Nanobody substitutions against PqqD

The target is coenzyme PQQ biosynthesis protein PqqD from Kitasatospora.

Target sequence: MGGAWGTADGPWVGRGSPAHPIGWRLRTGVRLTEDGACDPPVLLHPEGVLLLNERSAAVLRLCDGSRGAGAITAALSAEFAEVAAEQVLAFLAGIAEQGLIEGVCLGERGGG

Starting nanobody (both chains are numbered sequentially, without an antibody scheme): QVQLQESGGGLVQAGGSLRLSCAASGRTSSINAMGWYRQAPGKERELVATITRGGRINYADSVRGRFTIARDNAKNTVYLQMNSLNPEDTAVYYCNAVIKIPFFDNILFYWGQGTQVTVSS

A model of the two together, with the target as the first chain:
């Protein structure tokens, strides 16, 4: 997180955008089930359910607001072979379009 | 981000007919299939019929020949025509929509609130 110049003294450093936020998180009312509760794991929301597998569950566990698509891809590559950033981005965009996750941008944390 | 609204349920005598409707709204361009499930008291929810965007139709064996599913693509609405109803068809009928999320073979299901169908003998 933070731009290439992320120093305390610098001007505003890079800010996320809706397509490339600085972090992804589950929207309010959306809940990921844990192992043992469901097999496979699922993501629950008021209007339905997303069926997950090992890889997509791992993506969603990383969606705590602190990681953008790049950081998520890096974390997945430590656990899984053949993880492509473009595929992770497409997955995140697809579930964001359906209102299951939301992006965090610097403006959300900077106000006050 | 899809909302489903069922209508058309009610009370009907055995041998009668009903037509259910389910209108989809929101981000409907992503819907790959729509369908109907039903749940009788004390039983698990079961598939009744599905129709894909390309027109492929499946029916549960218990309703084949009596129920017909149809889709109006312009209105993002599916219909379930139910003929020759019997008391075992009594259930809450739920509309669903299926979206395939790119990458990872993930499937997103959306559900309506349900509409009651009661068939009296």
């Amino acid at each position: 997180m933070g731009g290439a110049w992320g120093t305390a003294d610098g001007p505003w450093v890079g800010r996320g955008s809706p397509a490339h936020p600085i972090g992804w998180r589950l929207r309010t009312g959306v809940r990921l089930t844990e192992d043992g509760a469901c097999d496979p794991p699922v993501l629950l929301h008021p209007e339905g359910v997303l069926l997950l597998n090992e890889r997509s569950a791992a993506v969603l566990r990383l969606c705590d607001g602190s990681r953008g698509a790049g950081a998520i891809t890096a974390a997945l590559s430590a656990e899984f072979a053949e993880v492509a950033a473009e595929q992770v981005l497409a997955f995140l965009a697809g579930i964001a379009e359906q209102g299951l996750i939301e992006g965090v941008c610097l403006g959300e944390r900077g106000g006050g | 981000q899809v909302q489903l609204q069922e209508s058309g349920g009610g009370l009907v005598q055995a041998g009668g007919s009903l037509r259910l409707s389910c209108a989809a709204s929101g981000r409907t361009s992503s819907i790959n299939a729509m369908g109907w499930y039903r749940q009788a008291p004390g039983k698990e929810r079961e598939l009744v019929a599905t129709i894909t965007r390309g027109g492929r139709i499946n029916y549960a064996d218990s309703v084949r020949g009596r129920f017909t599913i149809a889709r109006d693509n312009a209105k993002n609405t599916v219909y379930l025509q139910m003929n020759s109803l019997n008391p075992e068809d009594t259930a809450v009928y739920y509309c669903n929509a299926v979206i395939k999320i790119p990458f990872f073979d993930n499937i997103l299901f959306y559900w309506g609130q349900g509409t009651q169908v009661t068939v009296s003998s």

All structures and outcomes here are computed predictions, and none has been confirmed by experiment.

What happens when the starting binder receives p.Ile101Tyr and p.Asn106Tyr, both in CDR3?

Result: Predicted binding is reduced, and the mutant cannot be placed reliably. Originally, binder Ile101 rests against target Phe91 and Ile95, while binder Asn106 touches Phe91 and hydrogen-bonds to Ser56 and the Leu51 backbone. Two new rings may crowd this patch, but neither can be blamed individually.

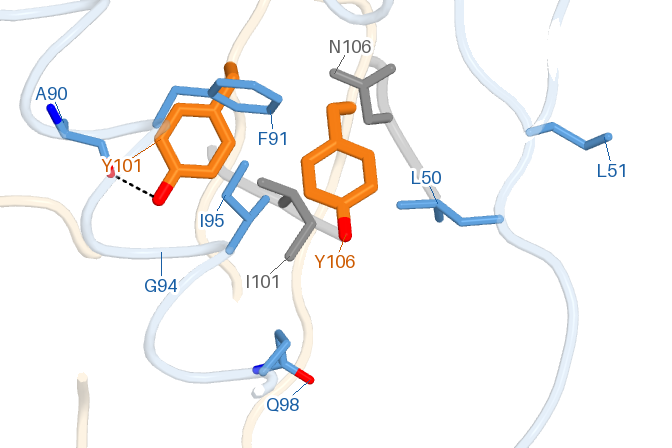
Substitutions p.Ile101Tyr and p.Asn106Tyr near target Leu51, Phe91 and Ile95, with old side chains gray, new ones orange and target residues blue. Here and below, any dashes link polar atoms that lie close in one sampled model; the text goes by what most predictions agree on, which may be fewer bonds.

How does the binder respond to p.Ser30Gly in CDR1 with p.Leu108Val in CDR3?

Result: The calculation disfavors the pair and finds no dependable pose. Binder Ser30 only grazes target Gln98, whereas binder Leu108 nestles among target His45, Leu50, Gln98 and Leu100. The shorter valine may underfill that site, although the glycine could also contribute.

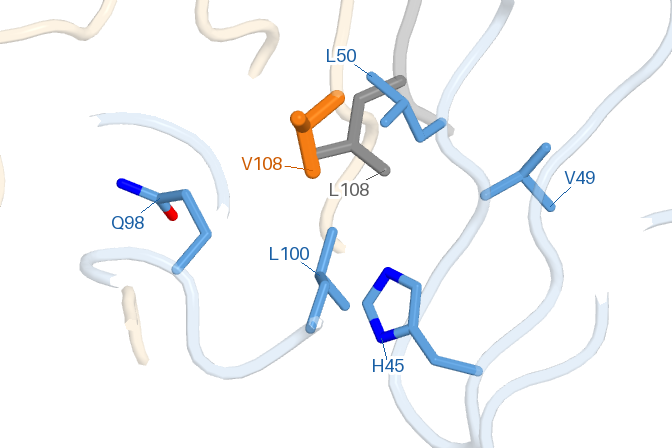
Substitution p.Leu108Val beside target His45, Leu50, Gln98 and Leu100.

What is the effect of p.Asp105Gly in CDR3?

Result: Predicted binding is essentially unchanged. Neither aspartate nor glycine makes a lasting contact with the target, so this side chain appears dispensable in the starting binder.

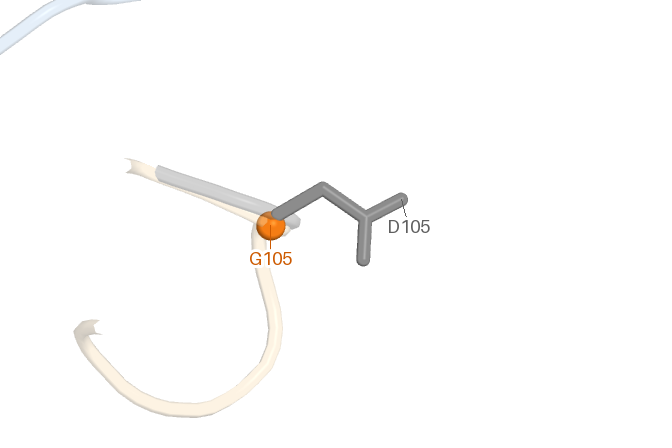
Substitution p.Asp105Gly, with no target residue near enough to draw.

How does p.Ile101Tyr fare alongside p.Ile107Asn?

Result: The modelled interface deteriorates, leaving no trustworthy pose. In the starting design, binder Ile107 forms a backbone-to-backbone hydrogen bond with Leu51 in a target strand. Asparagine could keep that bond, but it suits extended strands less well than isoleucine does. Its effect cannot be separated from the tyrosine's.

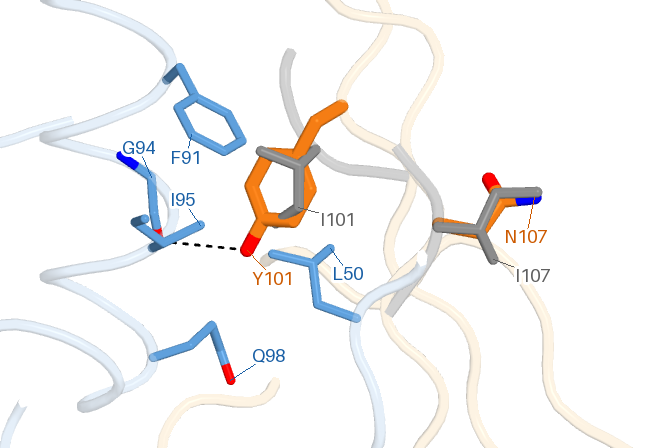
Substitutions p.Ile101Tyr and p.Ile107Asn, with target Leu50, Phe91 and Ile95.

And how does p.Ile101Tyr fare with p.Tyr110Arg, further along CDR3?

Result: This mutant is disfavored by the calculation, and its placement is uncertain. Binder Tyr110 normally lies against target His45 and Glu47 and hydrogen-bonds to Gln98. Arginine might seem a good partner for Glu47, but it gives up the aromatic ring. Again, either substitution could be responsible.

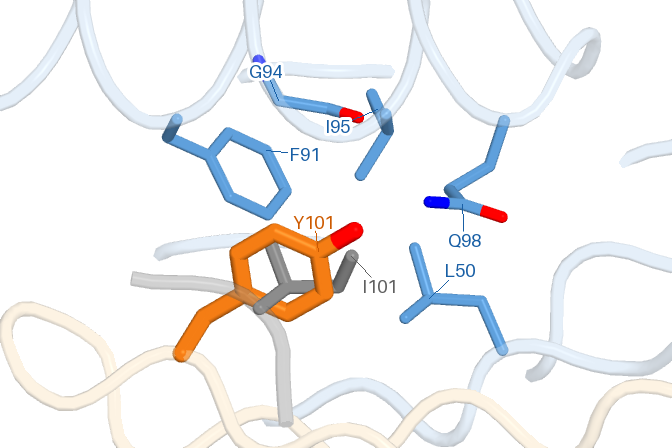
Substitution p.Ile101Tyr near target Phe91, Gly94 and Ile95.

What follows from combining p.Pro102Asp and p.Ile107Leu in CDR3?

Result: Predicted binding is reduced, with no convincing pose. Binder Pro102 scarcely reaches target Phe91, and binder Ile107 holds target Leu51 through its backbone. Losing a rigid proline and a β-branched residue may loosen the loop, though the contacts alone do not show this.

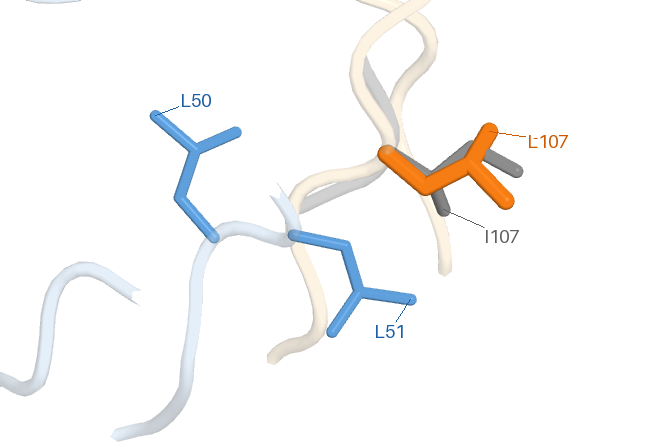
Substitution p.Ile107Leu beside target Leu50 and Leu51.

What does p.Phe109Tyr do in CDR3?

Result: The modelled interface is about as good as before. Like phenylalanine, tyrosine pairs its backbone with target Val49 and lays its ring against Val49 and Leu51. The hydroxyl finds no partner, and binder Leu108 loses contact with target His45. The starting binder remains the best design so far.

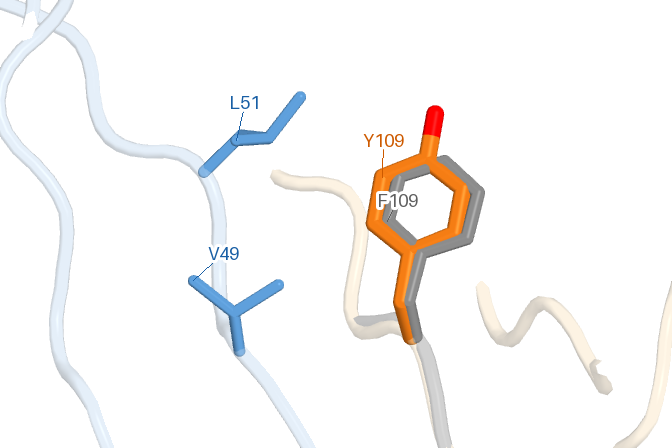
Substitution p.Phe109Tyr against target Val49 and Leu51.

How do the neighboring substitutions p.Ile107Leu and p.Leu108Arg perform?

Result: The calculation disfavors this mutant and cannot settle on a pose. Arginine brings a charge to where binder Leu108 meets the hydrophobic target residues Leu50 and Leu100. That is a plausible cause, but the strand-pairing residue at binder position 107 changes too.

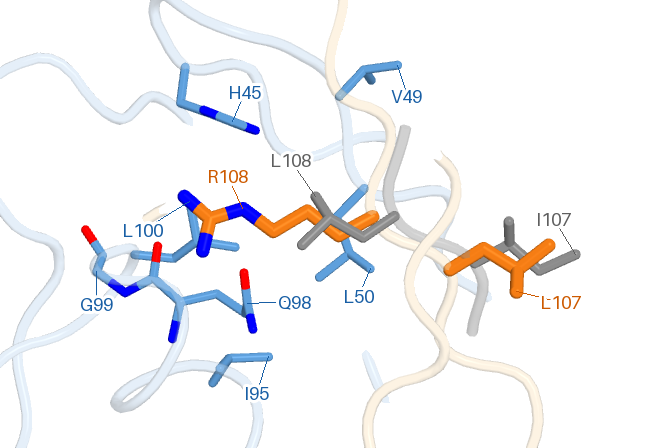
Substitutions p.Ile107Leu and p.Leu108Arg, overlaid on the earlier pose near target His45, Leu50 and Leu100.

What about p.Ile101Leu alone?

Result: Predicted binding is reduced. Binder Ile101 sits on target Phe91 and Ile95, but with leucine no reliable complex emerges. The two side chains are isomers, so shape probably matters here as well as hydrophobicity.

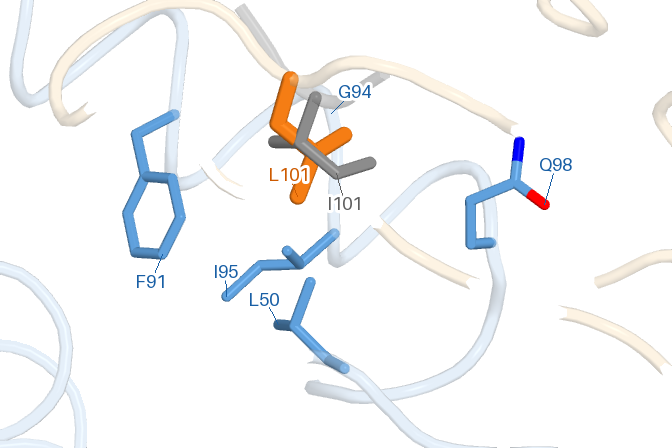
Substitution p.Ile101Leu near target Phe91, Gly94 and Ile95.

What comes of p.Thr52Ser in CDR2 together with p.Asn106Ala in CDR3?

Result: Predicted binding is greatly improved, and this becomes the best design so far. Binder residue 52 has no stable target contact before or after. Binder Ala106 gives up asparagine's hydrogen bonds to target Leu51 and Ser56, keeps Phe91 and gains Leu50. Binder Phe104 also gains a backbone hydrogen bond to target Ser56 and reaches Gln87 and Val88. A small nonpolar residue may let the loop settle more snugly, although the alanine is not tested alone.

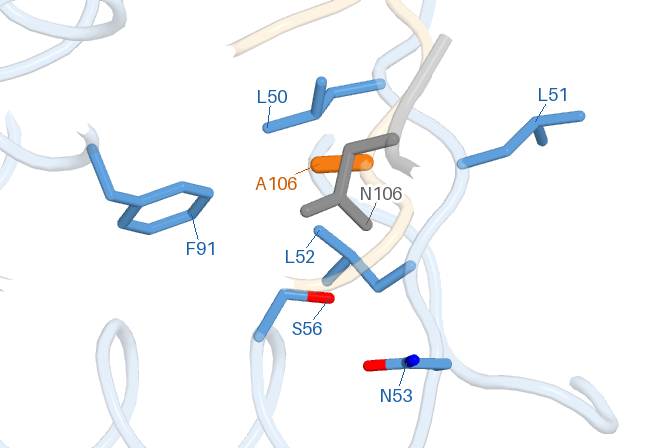
Substitution p.Asn106Ala among target Leu50, Leu51, Ser56 and Phe91.

On this new background, what do p.Ala106Lys and p.Ile107Asn do?

Result: The modelled interface deteriorates sharply, and no credible pose remains. Lysine puts a long, charged chain where binder Ala106 fits against target Leu50 and Phe91, which probably suits the site poorly. Asparagine may also disturb the pairing with target Leu51.

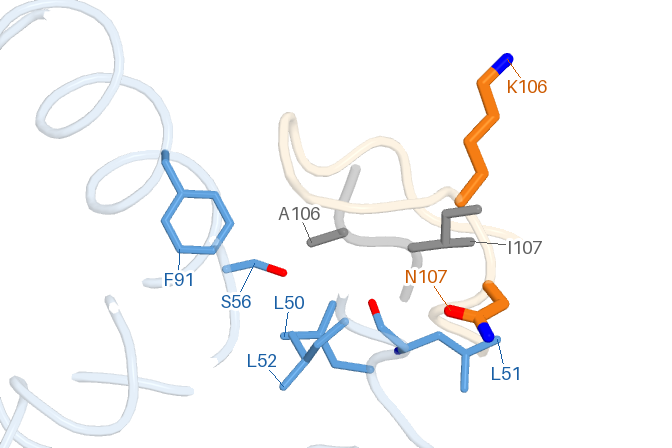
Substitutions p.Ala106Lys and p.Ile107Asn, overlaid on the earlier pose near target Leu50, Leu51 and Phe91.

How does the design respond to p.Arg27Lys in CDR1 with p.Phe103Trp in CDR3?

Result: Predicted binding is reduced. Binder Lys27 still touches target Glu97 but lacks arginine's salt bridge and its hydrogen bond to that residue's backbone. Binder Trp103 keeps target Gln87 but loses Ala90. Either loss could matter; keeping a positive charge evidently does not guarantee keeping a salt bridge.

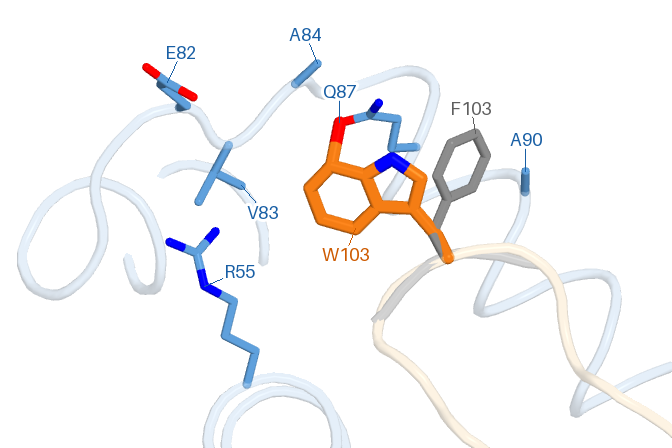
Substitution p.Phe103Trp near target Arg55, Gln87 and Ala90.

What happens when p.Ile101Tyr is made by itself in the design carrying Ser52 and Ala106?

Result: The calculation favors it, making this the best design so far. Tyrosine retains isoleucine's contacts with target Phe91, Gly94 and Ile95, extends to Leu50 and hydrogen-bonds to the Gly94 backbone. Binder Arg27 gains a backbone hydrogen bond to target Gln98, while binder Phe103 loses target Ala90 and binder Phe104 loses its bond to target Asn53. The ring appears to cover the helix more fully. Earlier Tyr101 mutants may have suffered from their accompanying substitutions or from lacking Ala106.

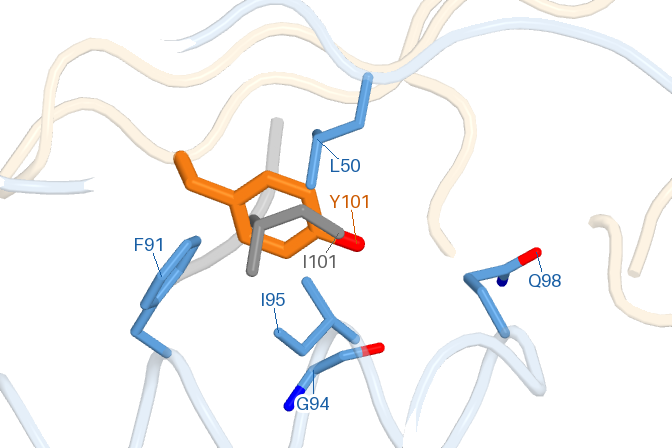
Substitution p.Ile101Tyr near target Leu50, Phe91, Gly94 and Ile95, with the old binder overlaid on the new pose.

What is the effect of adding p.Leu108Arg alone?

Result: Predicted binding is greatly reduced, and the mutant has no dependable placement. This time the effect belongs to a single substitution. The site formed by target His45, Leu50, Gln98 and Leu100 probably cannot accommodate a longer, charged side chain in place of leucine.

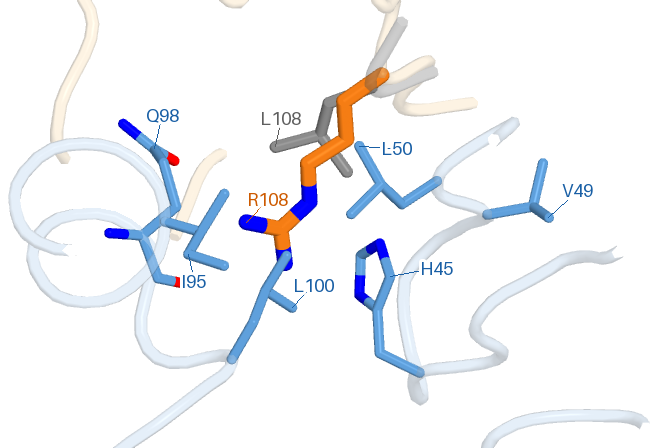
Substitution p.Leu108Arg, overlaid on the earlier pose among target His45, Leu50, Gln98 and Leu100.

How do p.Phe104Met and p.Phe109His, both in CDR3, affect the design?

Result: The modelled interface improves, and both are carried forward. Binder Met104 keeps target Arg55, Val59 and Phe91 and the backbone bond to Ser56, but no longer packs against Ser56, Gln87 or Val88. Binder His109 stops packing against target Val49, yet retains the backbone pairing with it, still touches Leu51 and adds a backbone hydrogen bond to His45. The new bond or methionine's flexibility may outweigh the lost packing, but the credit cannot be divided.

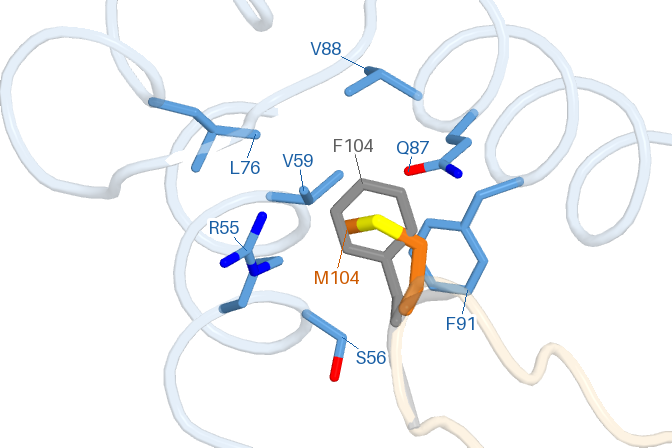
Substitution p.Phe104Met among target Arg55, Ser56, Val59 and Phe91.

What follows from p.Tyr101Phe combined with p.Ala106Asp?

Result: The calculation strongly disfavors the pair and yields no reliable pose. Phenylalanine keeps the ring that lies across target Leu50, Phe91, Gly94 and Ile95, dropping only the hydroxyl. Aspartate places a charge where alanine touches target Phe91, making it the likelier, though unproven, cause.

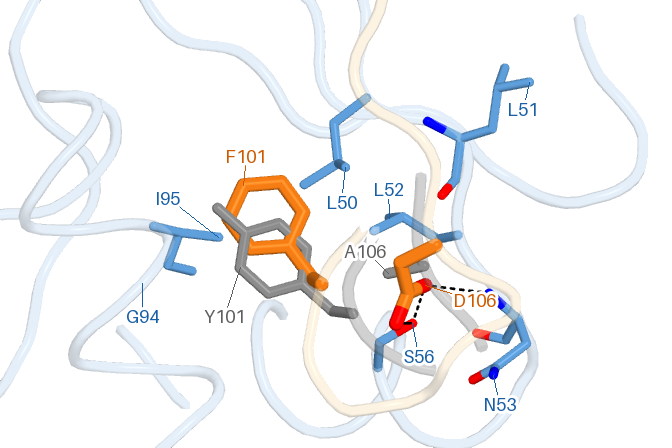
Substitutions p.Tyr101Phe and p.Ala106Asp near target Leu50, Ser56, Gly94 and Ile95.

What happens if p.Tyr101Ile and p.Met104Phe restore the original residues at those positions?

Result: Predicted binding is reduced. Binder Phe104 recovers its broader contacts, including target Asn53, Gln87 and Val88, while binder Phe103 and Ala106 regain target Ala90 and Leu50, respectively. However, binder Ile101 falls short of target Leu50, and the backbone bonds from binder Arg27 to target Gln98 and binder His109 to target His45 disappear. The outcome agrees with the earlier benefit of Tyr101 and shows that wider packing need not be favored.

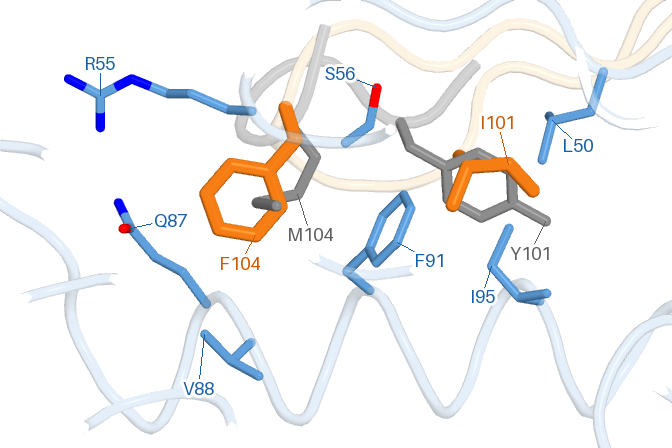
Substitutions p.Tyr101Ile and p.Met104Phe with target Leu50, Arg55, Val88, Phe91 and Ile95.

The best design overall carries p.Thr52Ser, p.Ile101Tyr, p.Phe104Met, p.Asn106Ala and p.Phe109His. Its predicted binding is greatly improved over the start, and confidence in its modelled interface is moderate.

Final sequence: QVQLQESGGGLVQAGGSLRLSCAASGRTSSINAMGWYRQAPGKERELVATISRGGRINYADSVRGRFTIARDNAKNTVYLQMNSLNPEDTAVYYCNAVIKYPFMDAILHYWGQGTQVTVSS

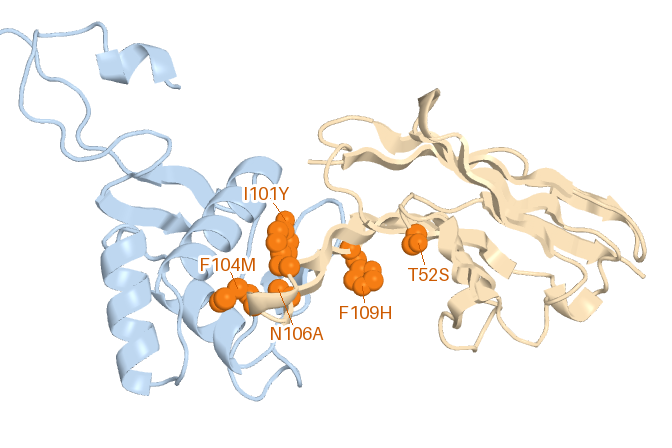
The final complex, with the target pale blue, the binder pale orange and side chains that differ from the start as orange spheres.

For this target, the predictions favor a CDR3 that runs along a strand while covering the neighboring helices. Binder Ile107, His109 and framework Trp111 pair their backbones with target Leu51, Val49 and Glu47. Position 109 accepts phenylalanine, tyrosine or histidine. Around target Phe91, the favored combination is tyrosine at binder position 101, a hydrophobic residue such as methionine at 104 and a small alanine at 106. Binder Leu108 fills the site by target Leu50 and Leu100.

At the edges, the favored design keeps binder Arg27 for its salt bridge to target Glu97, Phe103 against target Gln87, and Tyr110 and framework Gln1 hydrogen-bonded to target Gln98. Binder Asp105, dispensable at the start, now hydrogen-bonds to target Asn53.

The calculation argues most clearly against arginine at binder position 108, and also against leucine at 101 in the starting design. Bulky or charged residues at 106, valine at 108 and replacements of Arg27, Pro102, Phe103, Ile107 or Tyr110 are disfavored too, but only in paired substitutions, so those warnings are less certain.